Reading a nanobody interface one mutation at a time: a putative nucleotidyltransferase from Lokiarchaeota

The target was a putative nucleotidyltransferase domain protein from Candidatus Lokiarchaeota archaeon, and the binder was a nanobody of 112 residues. Nothing here was tested at the bench: the structures, and every effect on binding, were predicted by computer models. Nanobody residues were numbered straight along the chain, not by an antibody scheme.

Target sequence: MSTDKSFSKVPRLFRNYVSSFFQFLKDKLRGEILSVILYGSIARKNWKRESDVDLLLIVSNKFIEKYESSKISQLTIHFYNEIFGSELYDMMKFHPLSILTLTKKQTKRFRTLFYDIAMDGIILYDPKNIGSKLIEKYKKRIKNKGLKRIYVENDNFYWKRKDVKTGEIIEL

Starting nanobody: EVQLVESGGGLVQAGGSLRLSCVASGITVSTHVLAWYRQPPGNERDWVATINRRGTNYADSVKGRFTVSRDNAKNTLYLQMNSLEPEDTATYYCWDWNSAIWGQGTLVTVSS

Predicted starting complex, target first:
């Protein structure tokens, strides 16, 4: 059993780092993890020298009953301690993990970030299609509302509704 | 090309011992974080032990019975399994954290 095919879309430089962190989380959290999605500049393939590795971690609704709010950051530190002195630790120095953790219920609240994730996200783990449904929902919303991604300097961007005049207040 | 090849599995009676080997190529065992996992029949793969720069860590179910070690000259990771019980029956895999590569596994069957 060699390389997991689901990680083949992760840029080569980050593939081992992300794969190993996912395996670590799975070892510690097992059935609490519902979906893992890579997003941000790594997923867009336009990262900078010190860009974070951005992950959306969707967990069971019972997660907040079982664990302290700091649980994921504690596990991230534990992972760093496990890889200390290896080449993966060098990855951490320049590309620290940035984990956004949401329960399944919390993913039902609107976030403009979900447009980024719908367009750029790379699903790493999604056995019950929770991440896929989130992505599909926001892709449809982009189409239905006529949303357009507007790039500015240094590959930054924002979302704009089509045909909105300058100065109008809009809801995305 | 990174490869991990496990060997040393077999049939053993309860109370017995086995030593598993994981021979690595394409990596340097001494500088990697390496682990043993096992997959009991019909179950998910479970973490067993890790060896890193600071030492070794073990799952509670194997502490005191299993010992992980490495031989840098042979580029090989070992798992010494003592006091085996039927619940230790599984396919054992080595995992390299640095390359995110699994071995193909070696079957251990512990009979009562």
């Amino acid at each position: 059993m060699s390389t997991d095919k689901s990680f083949s879309k992760v840029p080569r430089l980050f593939r081992n780092y992300v794969s190993s962190f996912f395996q670590f989380l799975k070892d510690k959290l097992r059935g609490e993890i519902l979906s893992v999605i890579l997003y941000g500049s790594i997923a867009r393939k336009n990262w900078k020298r010190e860009s974070d590795v951005d992950l959306l971690l969707i967990v069971s609704n019972k997660f907040i009953e079982k664990y302290e709010s700091s649980k994921i950051s504690q596990l991230t530190i534990h992972f760093y301690n496990e890889i200390f002195g290896s080449e993966l630790y060098d990855m951490m120095k320049f590309h620290p993990l940035s984990i956004l953790t949401l329960t399944k219920k919390q993913t039902k609240r609107f976030r403009t970030l979900f447009y980024d994730i719908a367009m750029d996200g790379i699903i790493l783990y999604d056995p019950k299609n929770i991440g896929s449904k989130l992505i599909e929902k926001y892709k449809k919303r982009i189409k239905n509302k006529g949303l357009k991604r507007i790039y500015v300097e240094n590959d930054n961007f924002y979302w704009k509704r089509k045909d909105v005049k300058t100065g109008e207040i809009i809801e995305l | 090309e990174v490869q991990l090849v496990e060997s040393g599995g077999g049939l053993v009676q309860a109370g017995g011992s086995l030593r598993l080997s994981c021979v690595a190529s394409g990596i340097t065992v001494s500088t990697h974080v390496l682990a043993w996992y096992r997959q009991p029949p019909g179950n998910e793969r479970d973490w067993v032990a890790t060896i890193n720069r600071r030492g070794t860590n073990y799952a509670d179910s194997v502490k005191g019975r299993f010992t992980v070690s490495r031989d840098n000259a042979k580029n090989t990771l070992y798992l010494q399994m003592n006091s085996l019980e039927p619940e230790d029956t599984a396919t054992y895999y080595c995992w390299d954290w640095n390359s995110a590569i699994w071995g193909q596994g070696t079957l251990v069957t512990v009979s009562s």

In its modelled pose, the starting nanobody lay mostly against helices of the target, using its second and third binding loops (CDR2 and CDR3) and part of its framework. In CDR3, Trp97 packed against the target's Ser20, Gln23 and Phe24, and its backbone hydrogen-bonded to Ser20. Trp95 covered the target's Gln23, Ala100 rested on Asn16, and Asn98 hydrogen-bonded to Asn16 through its backbone and to Ser86 as well. In CDR2, Asn52 hydrogen-bonded to the target's Glu82. From the framework, Tyr37 met the target's Asp27, while Glu44 and Asp46 formed salt bridges with its Arg30. Each step below changed the best design so far, called the parent, and was compared with it.

Step 1. The first step combined Thr50Ile in CDR2 with Asn98Thr and Ala100Ser in CDR3. The triple variant was inferior by the score, so the parent stayed as it was. In the parent, Thr50 only brushed the target's Glu82, Asn98 hydrogen-bonded to Asn16 and Ser86, and Ala100 lay against Asn16. The model gave no trustworthy placement for the variant, so its new contacts were unknown. One possible reason was that isoleucine, being greasy, offered nothing to a charged glutamate. With three mutations made together, though, the blame could not be assigned.

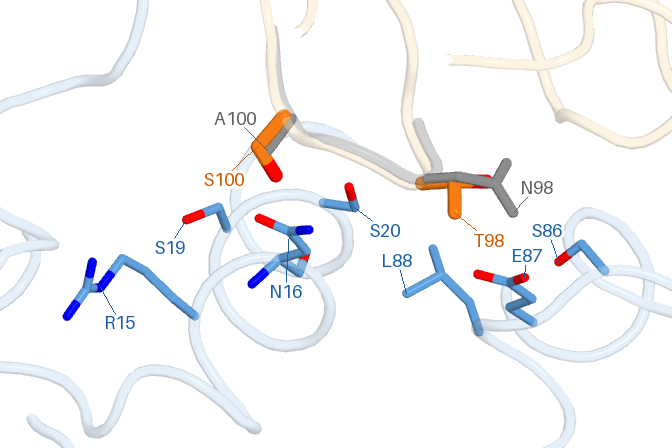
Close-up of Asn98Thr and Ala100Ser laid onto the earlier design's pose, with the old side chains in gray, the new ones in orange and the target's residues, including Asn16, Ser86 and Glu87, in blue. Each close-up shows one of several predicted models, with close polar atoms joined by dashes; only those that persist from model to model count as bonds in the text.

Step 2. Val33Ile, a single mutation in CDR1, came next. It scored below the parent and was not kept. Val33 sat near the target's Glu82, Ile83 and Ser86, touching each only lightly. Isoleucine is valine with one more carbon, so it kept the greasy character and added a little bulk. That might have been expected to suit Ile83, but the model did not settle on a reliable pose, and the known contacts did not explain the drop.

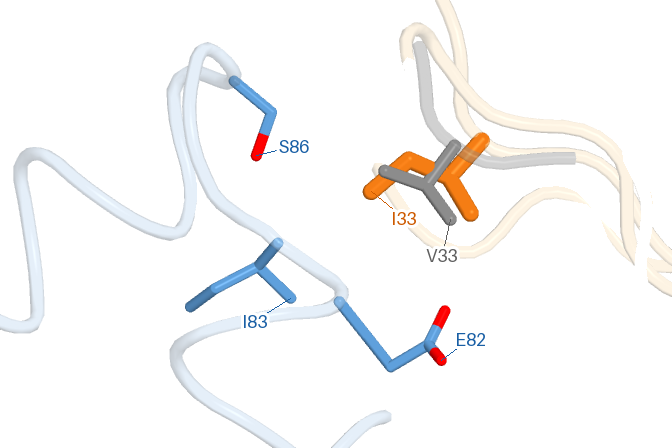
Close-up of Val33Ile near the target's Glu82, Ile83 and Ser86.

Step 3. Ile101Asn changed a residue near the end of CDR3. It was expected to hurt binding, and the parent was retained. Ile101 had only a faint contact with the target, at Thr3, so little direct contact was at stake. The mutation swapped a greasy side chain for a polar one, and a plausible reading was that Ile101 mattered more for the loop's own packing than for touching the target. No reliable pose was available to check that idea.

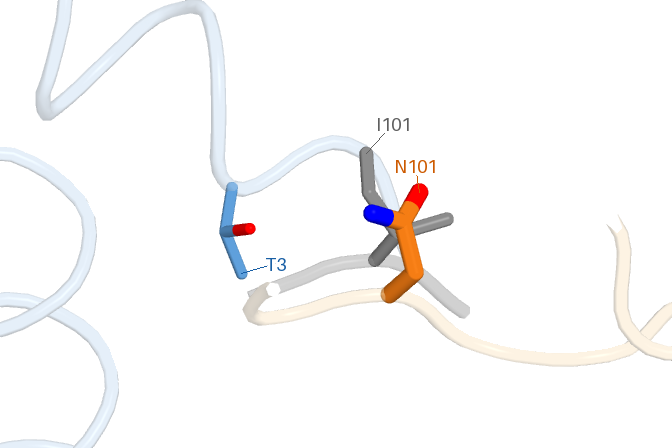
Close-up of Ile101Asn beside the target's Thr3.

Step 4. Here Leu34Met in CDR1, Arg53Pro in CDR2 and Trp97Ser in CDR3 were made together. The variant underperformed the parent in silico and was set aside. Leu34 had no steady contact with the target, and Arg53 just grazed Phe84 and Gly85. Trp97 was the substantial one, packing on the target's Ser20, Gln23 and Phe24. Serine is far too small to cover that surface, which probably contributed to the loss. The other two mutations could not be cleared, however, and the variant's own pose was uncertain.

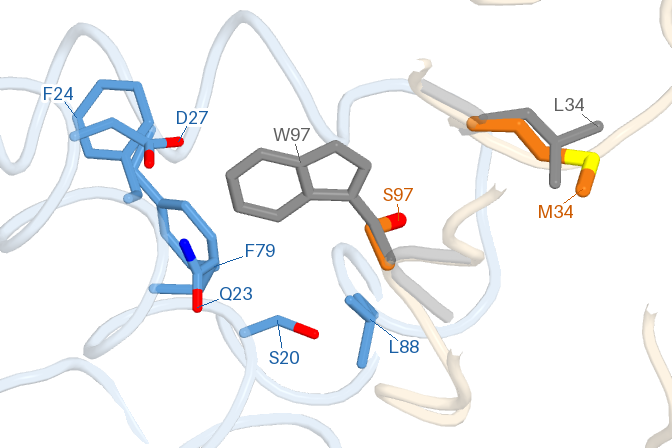
Close-up of Leu34Met and Trp97Ser laid onto the earlier design's pose, near the target's Ser20, Gln23, Phe24 and Phe79.

Step 5. Asn57Gln lengthened a CDR2 side chain by one carbon while keeping its amide group. The result was a predicted loss, and the parent went forward unchanged. Asn57 had been at the edge of the interface, lightly touching the target's Glu82. Glutamine could in principle have reached further toward that acid, but it carried no charge to pair with it. The model offered no dependable pose, so the contacts left the size and cause of the effect open.

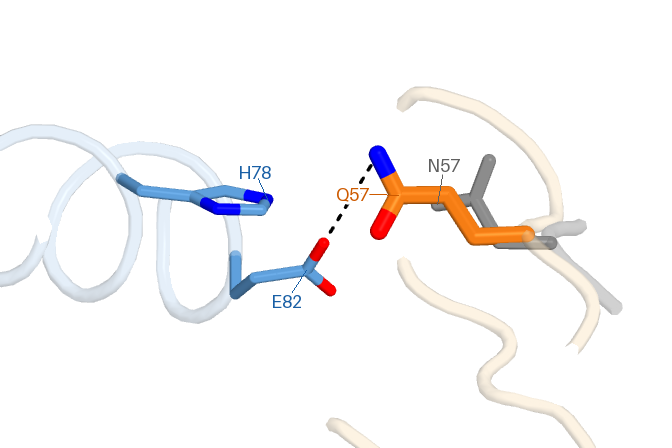
Close-up of Asn57Gln near the target's His78 and Glu82.

Step 6. Arg54Ile in CDR2 was joined by Asn98Met and Ala100Asn in CDR3. Together they ranked lower than the parent, which was kept. Arg54 had made slight contact with the target's Asn81 and Phe84, Asn98 had held Asn16 and Ser86 by hydrogen bonds, and Ala100 had packed on Asn16. Methionine's side chain cannot replace asparagine's in hydrogen bonding to a serine, so the link to Ser86 was probably lost. Without a settled pose, that remained a guess, and it covered only one of three mutations.

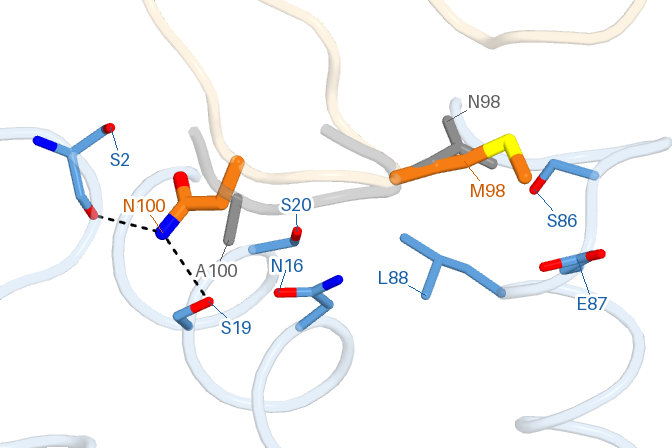
Close-up of Asn98Met and Ala100Asn near the target's Asn16, Ser19, Ser86 and Leu88.

Step 7. Three mutations were combined again: Thr50Asp and Arg54Lys in CDR2, and Ser99Asp in CDR3. By the score, this variant was inferior to its parent and went no further. Thr50 lay close to the target's Glu82, Arg54 near Asn81 and Phe84, and Ser99 near Asn16, all with light contacts. Aspartate at position 50 would have put a negative charge beside a negatively charged glutamate, and repulsion there was a reasonable suspicion. The trio was never separated, and no trusted pose showed where the new side chains went.

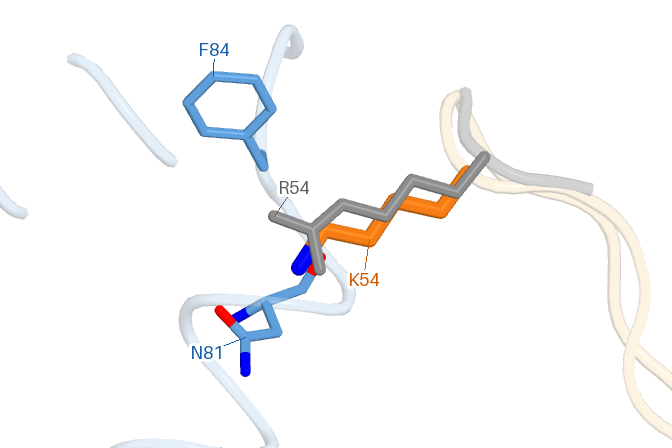
Close-up of Arg54Lys laid onto the earlier design's pose, near the target's Asn81 and Phe84.

Step 8. Val33Ile returned, this time alongside Thr50His and Arg53Ile in CDR2. The combination scored far above the parent, a large predicted gain, and became the new parent. The model now showed Ile33 packed on the target's Ile83 and Ser86, His50 hydrogen-bonded to Glu82, and Ile53 resting on Phe84 and Gly85, where the earlier residues had made only light contact. Asn52 gained a hydrogen bond to the backbone of Glu82, and Trp97 shifted its packing from Ser20 toward Glu82 and Ile83. Asn98 gave up its bond to Ser86. Greasy side chains against Ile83 and Phe84, with a polar one facing Glu82, made a sensible match. Val33Ile had scored lower by itself in step 2, so the gain belonged to the set, not to any one member.

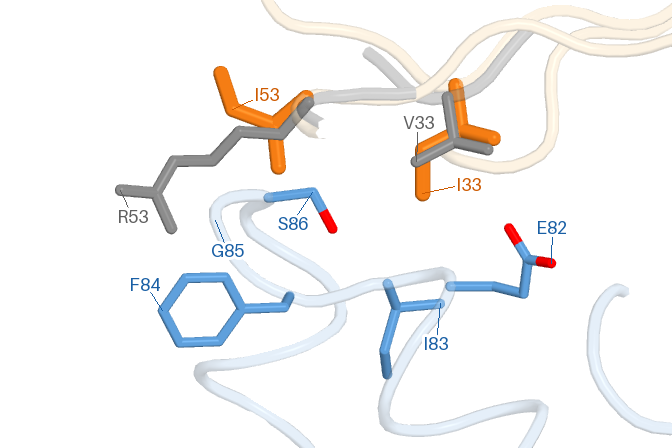
Close-up of Val33Ile and Arg53Ile near the target's Glu82, Ile83, Phe84, Gly85 and Ser86.

Step 9. On this new parent, Asn57Lys was tried alone. It was superior by the score, a plain improvement, and was carried forward. Asn57 had merely brushed the target's Glu82. Lys57 packed on that residue and formed a salt bridge with it, while His50 lost its packing there but kept its hydrogen bond. The likely reason was charge: a positive lysine suited a negative glutamate, something the neutral glutamine of step 5 could not offer.

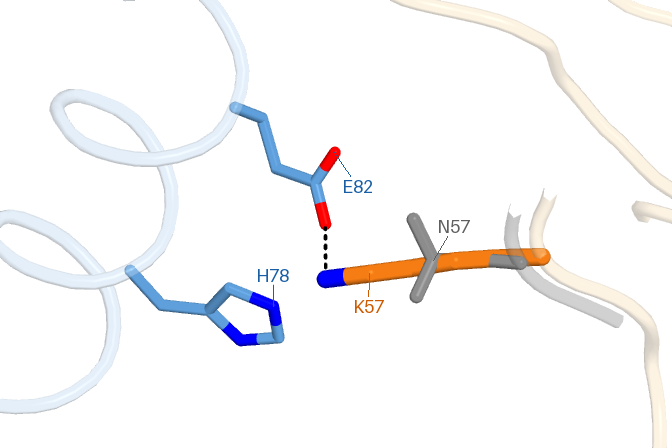
Close-up of Asn57Lys near the target's His78 and Glu82.

Step 10. Asn98His put an aromatic ring in the middle of CDR3. It scored below the parent, which stayed in place. The backbone hydrogen bond from position 98 to the target's Asn16 survived, and His98 even gained packing on Ser86 and Leu88. Elsewhere, Arg54 lost its packing on Phe84. That lost contact might have outweighed the new ones, but the contact list alone did not settle the matter.

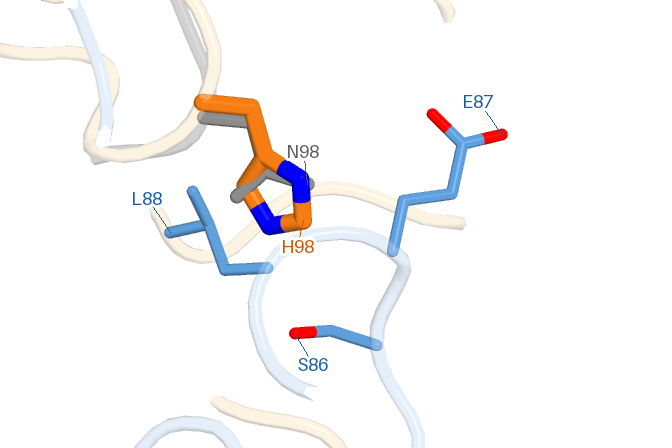
Close-up of Asn98His near the target's Ser86, Glu87 and Leu88.

Step 11. His50Arg in CDR2 was paired with Ser99Arg and Ala100Thr in CDR3. The variant was expected to hurt binding badly, and the parent held its place. On paper the contacts looked rich: Arg50 formed a salt bridge with the target's Glu82, and Thr100 hydrogen-bonded to Asn16 and packed on Ser19 and Ser20 too. Arg99 still only skimmed Asn16. Lys57, meanwhile, lost its packing on Glu82. Two positive side chains crowding one glutamate may have been a poor arrangement, although the CDR3 mutations could equally have done the harm.

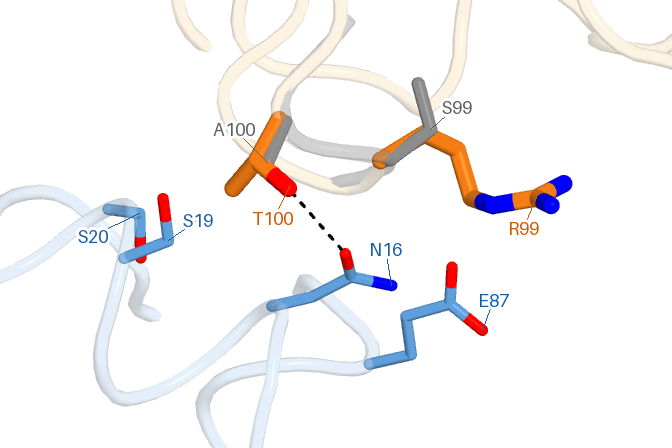
Close-up of Ser99Arg and Ala100Thr near the target's Asn16, Ser19, Ser20 and Glu87.

Step 12. Arg54Phe in CDR2 was made with Asn98His and Ser99Asp in CDR3. This set fell far short of the parent in silico and was dropped. In the parent, Arg54 packed on the target's Phe84, the backbone of Asn98 hydrogen-bonded to Asn16, and Ser99 made slight contact with Asn16. Phenylalanine might have been thought a natural partner for Phe84, yet the model found no convincing pose. Asn98His had already scored lower alone, so it may have contributed; the share of the other two was unknown.

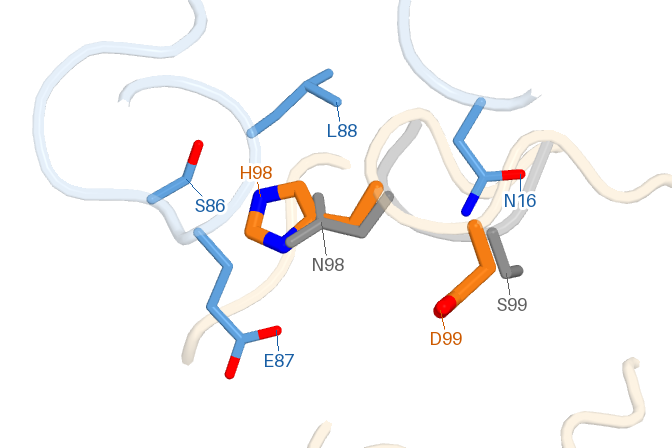
Close-up of Asn98His and Ser99Asp near the target's Asn16, Ser86, Glu87 and Leu88.

Step 13. The next variant carried His50Leu and Ile53Asn in CDR2, plus Ser99Val in CDR3. It was a large predicted loss, and the parent remained the design to beat. Leu50 gave up the hydrogen bond to the target's Glu82 and kept only a glancing touch. Asn53 and Val99 made the same light contacts as the residues they replaced, and Arg54 gained a hydrogen bond to the backbone of Asn81. The missing bond to Glu82 was the clearest deficit, since leucine has no polar group to supply it, but the three mutations were not tested apart.

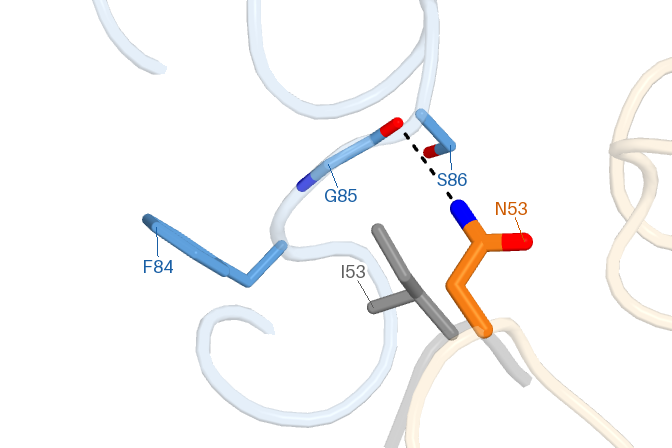
Close-up of Ile53Asn near the target's Phe84, Gly85 and Ser86.

Step 14. Asn98Thr, part of the set in step 1, was now made by itself. It ranked lower than the parent and was not adopted. The backbone hydrogen bond to the target's Asn16 was kept, and Thr98 gained some packing on Glu87. Nothing in the contacts accounted for the drop. What the step did show was that this substitution was unfavorable in the model without any companion.

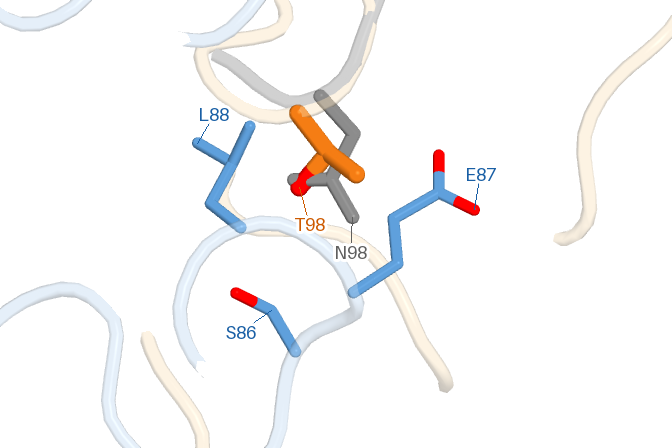
Close-up of Asn98Thr near the target's Ser86, Glu87 and Leu88.

Step 15. Lys57Pro revisited the CDR2 position changed in step 9. Its outcome was a predicted loss, and Lys57 was kept. Proline has no charge, so the salt bridge with the target's Glu82 disappeared, along with the packing, leaving a slight touch. As a single mutation, this was a clean comparison, and it fitted the idea that the positive charge at position 57 was useful.

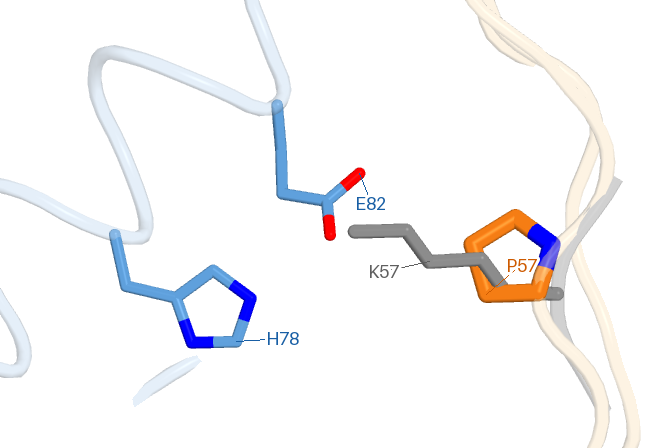
Close-up of Lys57Pro near the target's His78 and Glu82.

Step 16. Ile33Pro in CDR1 was combined with His50Tyr and Ile53Ser in CDR2, so all three positions from step 8 changed at once. The variant scored far below the parent, which was retained. Ile33 had packed on the target's Ile83, His50 had hydrogen-bonded to Glu82, and Ile53 had lightly touched Phe84 and Gly85. Serine at 53 was smaller and more polar than isoleucine, a likely poorer match for Phe84. With no reliable pose, the weight of each mutation stayed unclear.

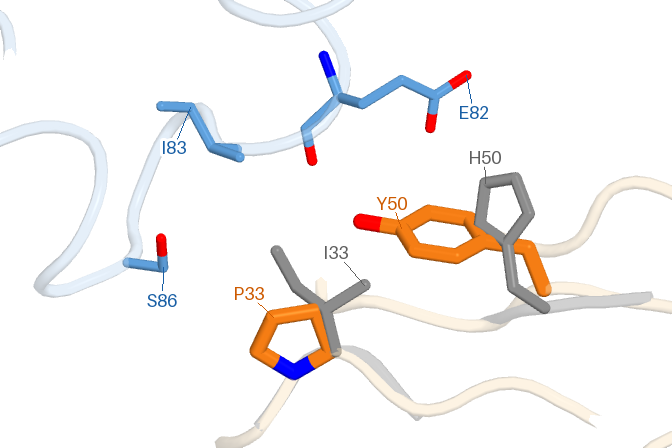
Close-up of Ile33Pro and His50Tyr laid onto the earlier design's pose, near the target's Glu82, Ile83 and Ser86.

Step 17. Trp95Gln, Trp97Val and Asn98Ile together rebuilt the heart of CDR3. The set was inferior by a wide margin, and the parent stood. Trp95 had packed on the target's Gln23, and Trp97 on Phe24, Phe79, Glu82 and Ile83, with backbone hydrogen bonds from Trp97 to Ser20 and from Asn98 to Asn16. Removing two large aromatic side chains probably stripped away much of that cover, though the variant's pose was not dependable and the three effects were not separated.

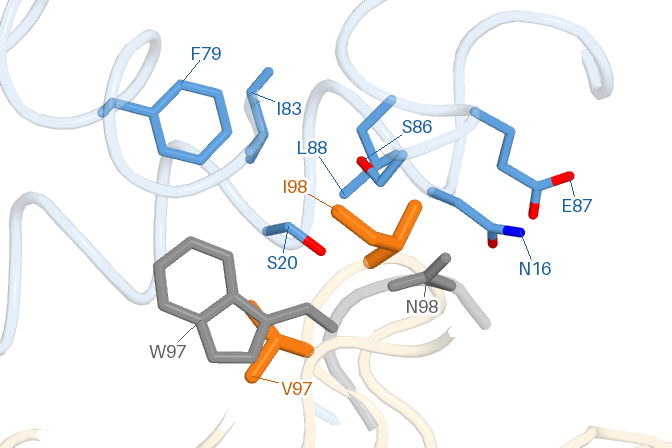
Close-up of Trp97Val and Asn98Ile laid onto the earlier design's pose, near the target's Asn16, Ser20, Phe79 and Ile83.

The best design overall was therefore the one from step 9: the starting nanobody with Val33Ile, Thr50His, Arg53Ile and Asn57Lys. It was predicted to be far better than the start.

Final nanobody: EVQLVESGGGLVQAGGSLRLSCVASGITVSTHILAWYRQPPGNERDWVAHINIRGTKYADSVKGRFTVSRDNAKNTLYLQMNSLEPEDTATYYCWDWNSAIWGQGTLVTVSS

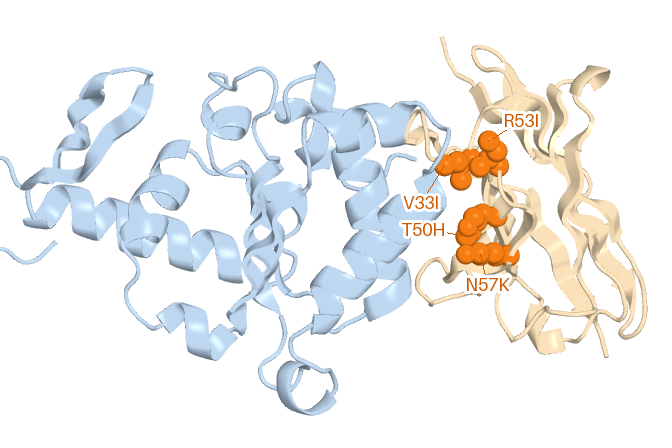
The whole final complex, with the target in pale blue, the nanobody in pale orange and the side chains that differ from the start as orange spheres.

What did this target seem to want from a binder? The predictions favored a positive side chain at position 57, facing the target's Glu82. Lysine there was the best-supported choice, because Asn57Lys helped alone and Lys57Pro hurt alone. At position 50, histidine, with its hydrogen bond to Glu82, belonged to the winning set. Replacing it with arginine, leucine or tyrosine always came with a lower score, but always in company. A salt bridge to Glu82 from position 50 did not by itself rescue a design.

At positions 33 and 53, isoleucine was favored near Ile83 and Phe84, with the caution that Val33Ile scored lower alone in the original background. In CDR3, the predictions favored keeping the large aromatic side chains of Trp95 and Trp97, which covered Gln23, Phe24, Phe79 and Ile83; swaps to small or polar residues were tried only in groups, and all of those groups scored lower. Asn98 was best left alone: threonine and histidine each lowered the score as single mutations, even with the backbone bond to Asn16 intact. Ile101 was also better kept than changed to asparagine.

Changes at Arg54, Ser99 and Ala100 appeared only in losing combinations, so leaving them alone was the cautious choice, not a proven rule. In the framework, Asp46 paired with the target's Arg30 and Tyr37 with its Asp27; neither was varied, so their worth was inferred from contacts only. The broadest lesson was that extra contacts did not guarantee a better score, as steps 10, 11 and 14 showed.